# A nanobody meets a phenylalanine on a BON domain-containing protein

A phenylalanine sits amid leucine, isoleucine and valine side chains on a helical face of our target, a BON domain-containing protein from the Parcubacteria group. Here we compare a series of nanobody variants directed at that patch. The structures and binding effects may look convincing, but all are computed and none is measured.

Target sequence: MPQESQLADKIIRDQELIIGPVAWEQAQKVTGLRINIQSHEVDIEGDARDVLERLVAQYEKLFGKASREVCRDAVRPLLSQVPESDVPAVLR

Starting nanobody: QLQLVESGGGLVQAGGSMRLSCAASRNIEDYVMGWHRQAPGKQRELVAKIVNDYPIYADSVKGRFTISRDNTKNTVYLQMNSLKVEDTAVYYCAAIDILTRQEYWGQGTQVTVSS

Backbone model:
Amino acid sequence: MPQESQLADKIIRDQELIIGPVAWEQAQKVTGLRINIQSHEVDIEGDARDVLERLVAQYEKLFGKASREVCRDAVRPLLSQVPESDVPAVLR
Amino acid sequence: QLQLVESGGGLVQAGGSMRLSCAASRNIEDYVMGWHRQAPGKQRELVAKIVNDYPIYADSVKGRFTISRDNTKNTVYLQMNSLKVEDTAVYYCAAIDILTRQEYWGQGTQVTVSS
Repeated sequence: MPQESQLADKIIRDQELIIGPVAWEQAQKVTGLRINIQSHEVDIEGDARDVLERLVAQYEKLFGKASREVCRDAVRPLLSQVPESDVPAVLR
Repeated sequence: QLQLVESGGGLVQAGGSMRLSCAASRNIEDYVMGWHRQAPGKQRELVAKIVNDYPIYADSVKGRFTISRDNTKNTVYLQMNSLKVEDTAVYYCAAIDILTRQEYWGQGTQVTVSS
């Protein structure tokens, strides 16, 4: 799995621990995010920064700043492994 | 510390309806709220939970029960219709803090469905 797709995967799975299947239902609404429903494998199509930003915005619709902080906490251990150009400001 | 107090339980005939309420001691906007139940001799099971405006139901209650929340009143409701004897249980309100994942539970309210 590409490093930027690992960020999306980690965000979705950490949300899933809290909000269950709603995490995947929300992720499926994000343009540029391809999800295999059976395997829950995640790929980013297009600009990774833009797609990740939209993914965070999608979860922010649920619980605002709290959802954003869950996303930030999820990716924090991975940020050193991903090019800065692939990381939107909201995740820093 | 979040406190949860259930109300609305009691005795009802099969086929009847009942509405449970769960009053929270503070704002519930950042919590996943839900209802669980435990029948005698059985494990506690999820009945319903609500993620913001997205409800999730156990298969056994889908179509009969409706969960809703009113953030302005810090209250969660469970509308139970078409009640069955097997719905008899103690019903617990639960909250999960979205950030810390800490769980909070009420003391429970008894629902008894008679034939």

Numbering runs sequentially along each chain, with no antibody scheme. The phenylalanine is target F63, and all three nanobody binding loops, CDR1, CDR2 and CDR3, approach it. Every replacement is in the nanobody. Each mutant is built from and compared with the working design, the best so far, and its replacements carry forward only if it improves on that design.

## The hydrophobic patch around F63

What does V32->Y/Y54->S do? V32 rests against target F63, while Y54 lies on target V22 and L62 and hydrogen-bonds to Q26 and K29.

Prediction: The mutant binds worse, and no reliable pose emerges. Tyrosine may crowd F63, and serine probably falls short of the surface that the Y54 ring covers.

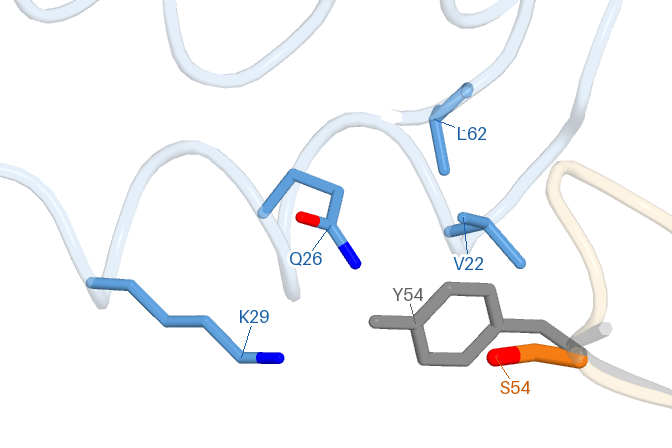
Y54->S laid onto the working design's pose near target V22, Q26, K29 and L62, with the old side chain gray, the new one orange and the target's residues blue. Each close-up shows one of several predicted models, with close polar atoms joined by dashes; only those that persist from model to model count as bonds in the text.

How about V32->W/I56->N? V32 again starts against target F63, and I56 touches target P21 and V22.

Prediction: Computed binding goes down sharply, leaving the pose uncertain. Tryptophan may be too bulky for a valine's place, while asparagine brings a polar amide to a nonpolar contact.

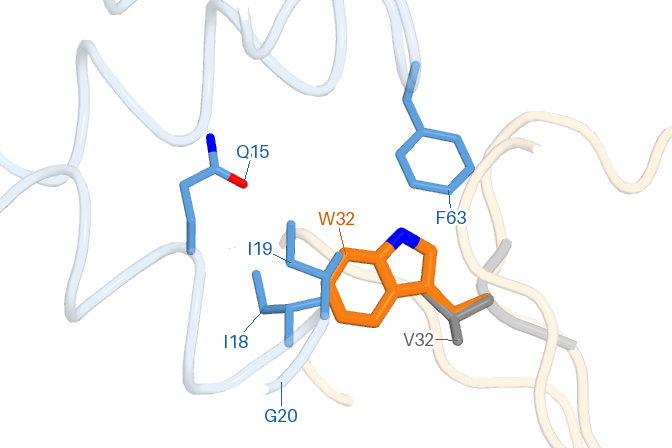
V32->W laid onto the working design's pose near target I18, I19 and F63.

What follows from V51->W/R101->F? V51 nestles among target I19, V22 and F63, and R101 leans on target I18.

Prediction: The calculation strongly disfavors the pair and cannot place the nanobody reliably. One plausible reason is that tryptophan overfills the space around position 51, though the other replacement could contribute.

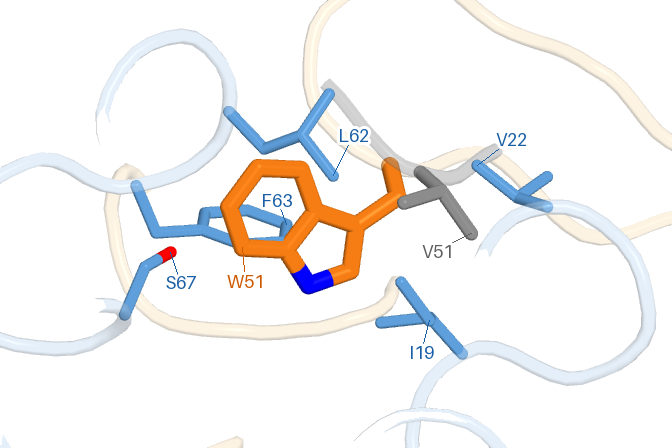
V51->W overlaid on the working design's pose among target I19, V22, L62 and F63.

## The flanks, from target I18 to Q26

How does Y31->N/R101->Y fare? Y31 only grazes target F63, and R101 lies against target I18.

Prediction: It is expected to bind much worse. There is no dependable pose to explain why, although a rigid ring may be a poor substitute for arginine's flexible, charged chain.

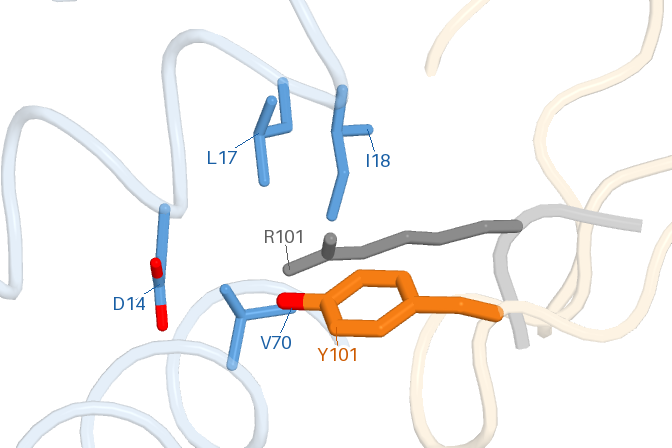
R101->Y beside target D14, L17, I18 and V70.

What happens with Y54->G/I98->W/L99->Y? Y54 spans target V22, L62, Q26 and K29. In CDR3, I98 meets target I18, F63 and A66, and L99 meets target A66 and E69.

Prediction: The trio greatly destabilizes the modelled complex, and its contacts cannot be assigned. Glycine removes a side chain on one flank while two large rings may crowd the other.

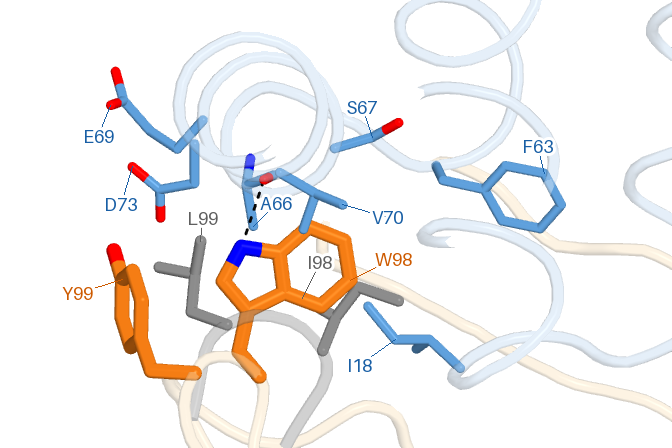
I98->W and L99->Y with target I18, F63, A66 and E69.

And Y54->F/I56->Y/L99->Q? Y54 hydrogen-bonds to target Q26 and K29, I56 covers target P21 and V22, and L99 touches target A66 and E69.

Prediction: Computed binding is about the same, so the working design stays. F54 keeps only target L62, Y56 only target P21, and Q99 only target A66. Binder V32 and V51 gain contacts with target I19 and L62, respectively. The tyrosine's hydrogen bonds appear dispensable in this combination.

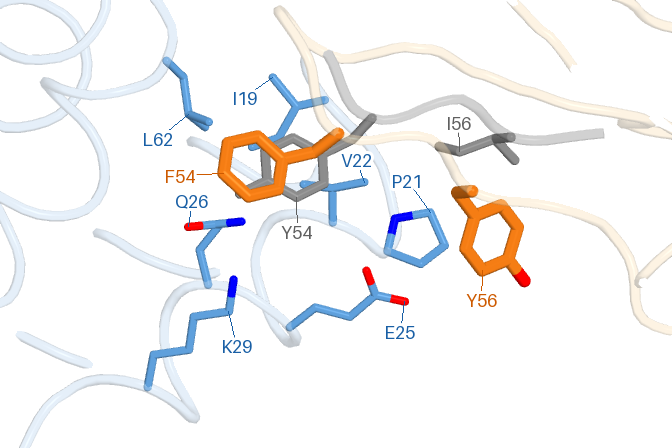
Y54->F and I56->Y with target P21, V22, Q26, K29 and L62.

Where does Y31->V/K49->Y/Y54->M land? Y31 brushes target F63, K49 just reaches target G20, and Y54 bridges target V22, L62, Q26 and K29.

Prediction: The calculation has no clear preference, and the mutant is set aside. V31 stays marginal, Y49 lies against target I19 and hydrogen-bonds to its backbone, and M54 covers target V22, Q26 and L62. Binder I56 loses target P21. Gains and losses may cancel.

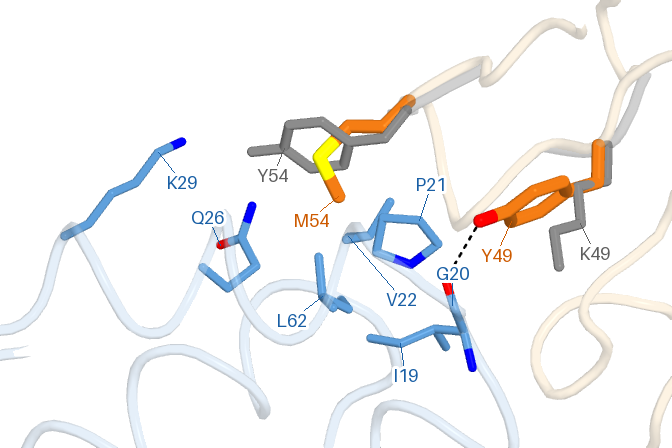
Y54->M and K49->Y with target I19, G20, V22, Q26 and L62.

## Between target I18, I19 and F63

What comes of V51->W/I98->M? Both original residues touch target F63, with V51 also on target I19 and V22, and I98 on target I18 and A66.

Prediction: Computed binding drops, with no trustworthy pose. Crowding by tryptophan is again plausible, but methionine's effect cannot be separated from it.

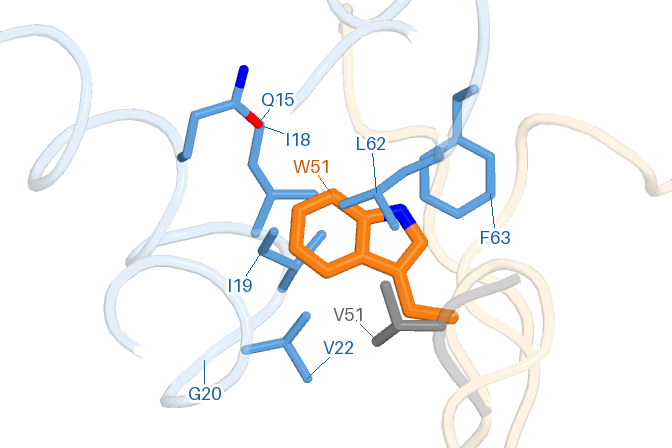
V51->W laid onto the working design's pose near target I18, I19, V22 and F63.

What is the effect of V51->D/L99->Q? V51 sits among target I19, V22 and F63, and L99 beside target A66 and E69.

Prediction: The pair is heavily disfavored by the calculation, and the pose is unresolved. Glutamine at 99 has already appeared in a neutral mutant, so suspicion falls on aspartate, whose charge would be costly to bury among nonpolar neighbors.

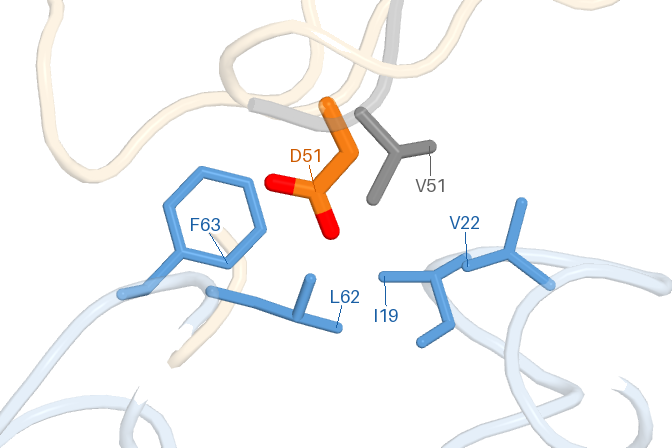
V51->D overlaid on the working design's pose among target I19, V22, L62 and F63.

How does Y54->L/I98->L/R101->K compare? Y54 covers target V22 and L62, I98 contacts target I18, F63 and A66, and R101 shares I18.

Prediction: This mutant is expected to bind far worse, and its placement is uncertain. Each replacement keeps the broad hydrophobic or charged character, which suggests that shape matters at one or more of these positions.

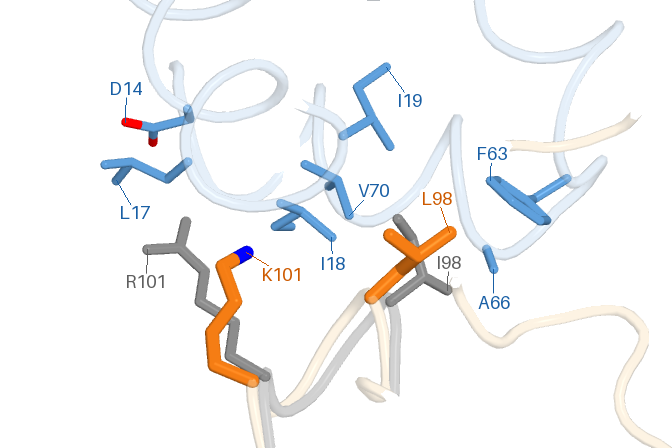
I98->L and R101->K laid onto the working design's pose near target L17, I18, F63 and A66.

What about D30->A/V51->T? D30 skims target F63, while V51 fits against target I19, V22 and F63.

Prediction: The replacements destabilize the modelled complex, and no clear pose results. Threonine is close to valine in shape, so its hydroxyl may be unwelcome here, although alanine could share responsibility.

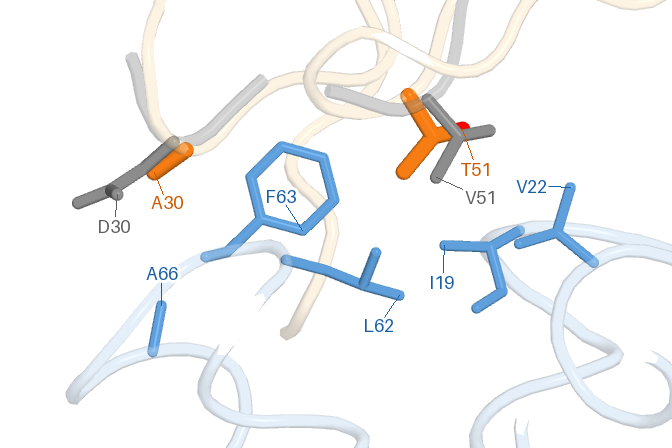
V51->T and D30->A overlaid on the working design's pose near target I19, V22, F63 and A66.

## The backbone at target I19

What does K49->Y/I96->L/D97->H bring? K49 has only a glancing contact with target G20, and neither I96 nor D97 touches the target steadily.

Prediction: Computed binding goes up, and this becomes the working design. Y49 hydrogen-bonds to the backbone of target I19, L96 brushes target I18, and H97 makes no steady contact. Binder I56 loses target P21. The hydrogen bond is an attractive explanation, but it also forms in an earlier neutral mutant, so the credit stays with the trio.

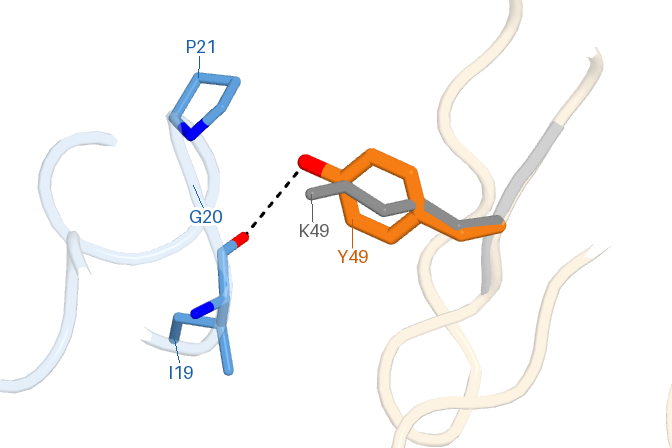
K49->Y beside target I19, G20 and P21.

How does Y49->L/L96->M turn out? Y49 holds that bond to target I19, and L96 lightly touches target I18.

Prediction: It is strongly disfavored by the calculation. M96 settles against I18, but L49 merely grazes that residue and has no hydroxyl for the I19 bond. Binder N52 gains target F63 while losing a hydrogen bond to the backbone of target K61. The added packing apparently cannot repay the lost bonds.

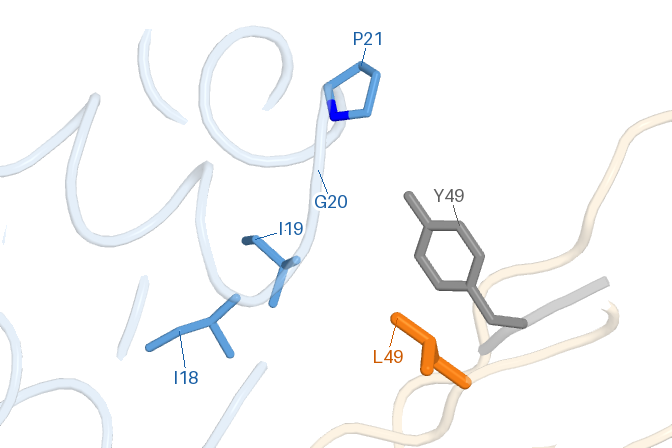
Y49->L with target I18, I19, G20 and P21.

## Along the target from K61 to S67

What happens with D30->I/Y31->L? Both original residues sit at the fringe of target F63, and D30 also skirts target A66.

Prediction: The calculation favors the pair, and both join the working design. I30 rests on target A66, while L31 remains peripheral. Binder N52 picks up target F63 and binder I98 engages A66, though binder L99 loses target E69. A nonpolar side chain probably suits A66's methyl group better than a carboxylate does.

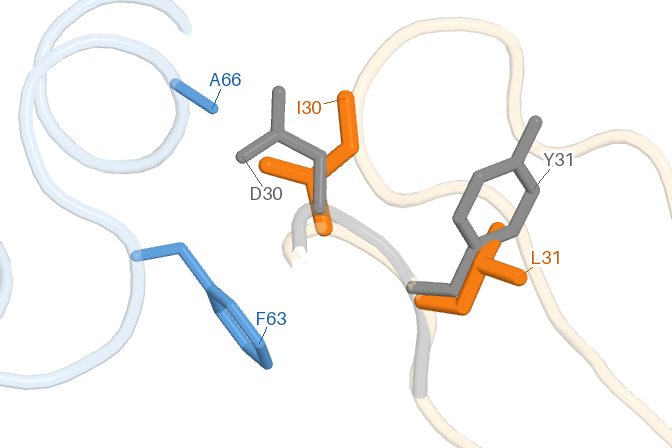
D30->I and Y31->L beside target F63 and A66.

And I30->D/I98->M? I30 lies on target A66, and I98 touches target I18, F63 and A66.

Prediction: Computed binding falls steeply. Yet M98 keeps those partners and adds target I19 and V70, and binder L99 regains target E69. D30 leaves A66 and only brushes F63. The returning charge may be the cost, and a longer list of contacts is evidently no guarantee.

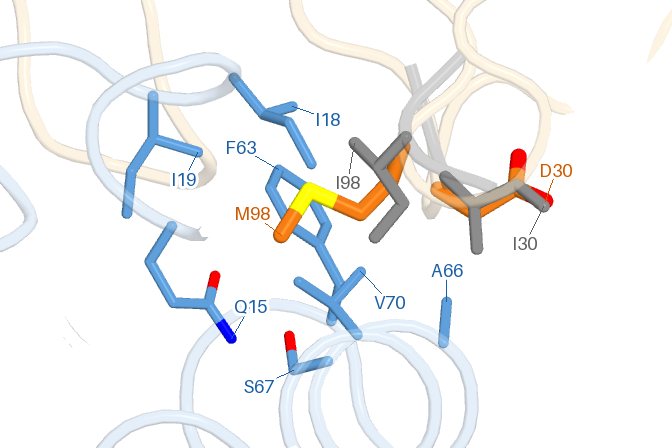
I98->M and I30->D with target I18, I19, F63, A66 and V70.

Where does L31->Y/Y49->K/V51->P lead? L31 grazes target F63, Y49 bonds to the backbone of target I19, and V51 contacts target I19, V22, L62 and F63.

Prediction: The modelled complex is greatly destabilized. Y31 remains marginal, K49 loses the I19 bond, and P51 keeps only target I19 and F63. Binder N52 also lets go of target K61. Lost hydrogen bonds and proline's constraint on the backbone could both weaken CDR2's fit.

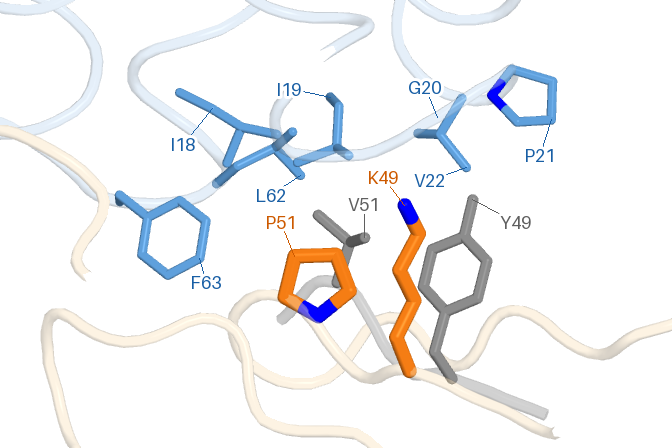
V51->P and Y49->K with target I19, G20, V22, L62 and F63.

What does N52->T/R101->K do? N52 hydrogen-bonds to the backbone of target K61 and L62 and rests against L62 and F63. R101 leans on target I18.

Prediction: The mutant is expected to bind much worse. T52 and K101 preserve the packing, but both backbone bonds disappear. That points to asparagine's amide as the important loss, although lysine at 101 has also appeared in another strongly disfavored mutant.

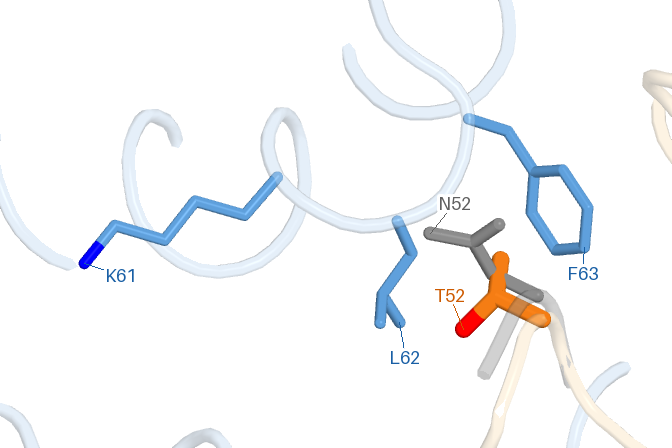
N52->T beside target K61, L62 and F63.

How does L31->Y/I98->M fare? L31 scarcely reaches target F63, while I98 sits against target I18, F63 and A66.

Prediction: Computed binding rises sharply, making this the working design. Y31 has no steady target contact, and M98 meets target I18, A66 and S67. Binder Y54 gains target F63, and binder L99 regains target E69. Meanwhile binder V32, V51 and N52 lose target F63, V22 and the K61 bond, respectively.

These contacts do not readily explain so large a change. Flexible methionine may let the loops settle differently, but both replacements have appeared in disfavored mutants, so their value probably depends on the residues around them.

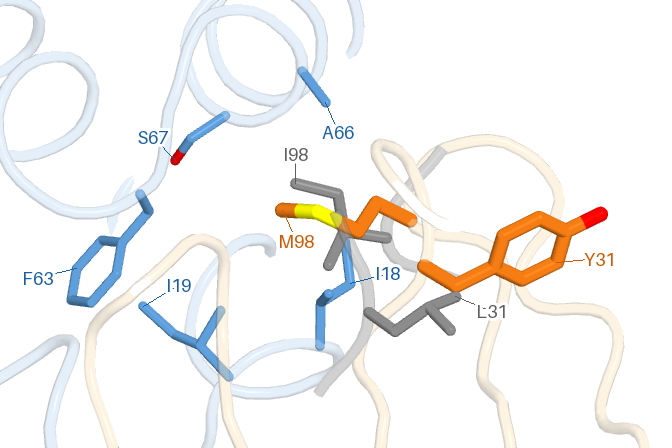
I98->M and L31->Y with target I18, F63, A66 and S67.

What follows from I30->S/Y54->Q/M98->L? I30 now only skims target A66, Y54 covers target V22, L62 and F63, and M98 reaches target I18, A66 and S67.

Prediction: The calculation disfavors this mutant by a wide margin and finds no reliable pose. Serine and glutamine give up nonpolar surface, and branched leucine may lack methionine's reach.

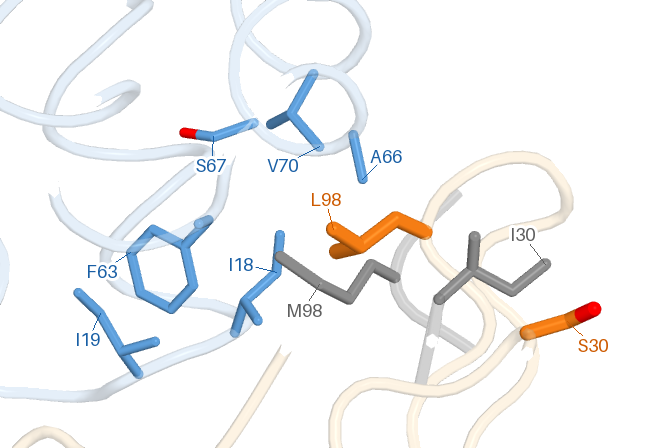
M98->L and I30->S with target I18, F63, A66 and S67.

## The whole interface

The best design overall comes from the L31->Y/I98->M mutant. Position 31 is back to its original tyrosine, so the net change is D30->I/K49->Y/I96->L/D97->H/I98->M. It is predicted to bind far better than the start, with a confidently modelled interface.

Final nanobody: QLQLVESGGGLVQAGGSMRLSCAASRNIEIYVMGWHRQAPGKQRELVAYIVNDYPIYADSVKGRFTISRDNTKNTVYLQMNSLKVEDTAVYYCAALHMLTRQEYWGQGTQVTVSS

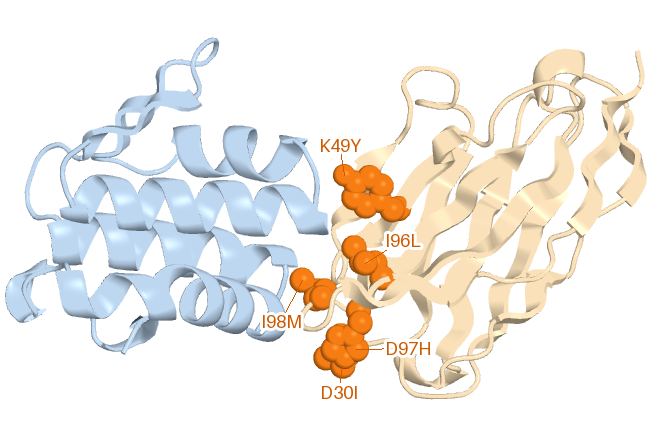
The final complex, with the target pale blue, the nanobody pale orange and the side chains that differ from the start as orange spheres.

The predictions favor a closely fitted nonpolar surface, supported by hydrogen bonds to the target's backbone. Because every mutant combines replacements, the preferences at single positions are inferences.

In CDR2, they favor a small hydrophobic valine at 51 against target I19 and F63. On either side, tyrosine at 49 and asparagine at 52 bond to the backbone of target I19 and L62, respectively. Position 54 suits a large, mostly nonpolar side chain: tyrosine covers target V22, L62 and F63, and phenylalanine and methionine appear in neutral mutants.

In CDR3, the favored arrangement puts L96 and M98 against target I18, with the methionine extending to target A66 and S67. Binder L99 lies on target E69 and V70, and binder R101 on target L17. Methionine at 98 is favored when CDR1 carries I30 and Y31.

The calculations argue against combinations that put large rings at 32, 51 or 98, polar residues or proline at 51, tiny side chains at 54, or leucine at 98. They also favor keeping arginine at 101 and preserving the side chains at 49 and 52 that bond to the target's backbone.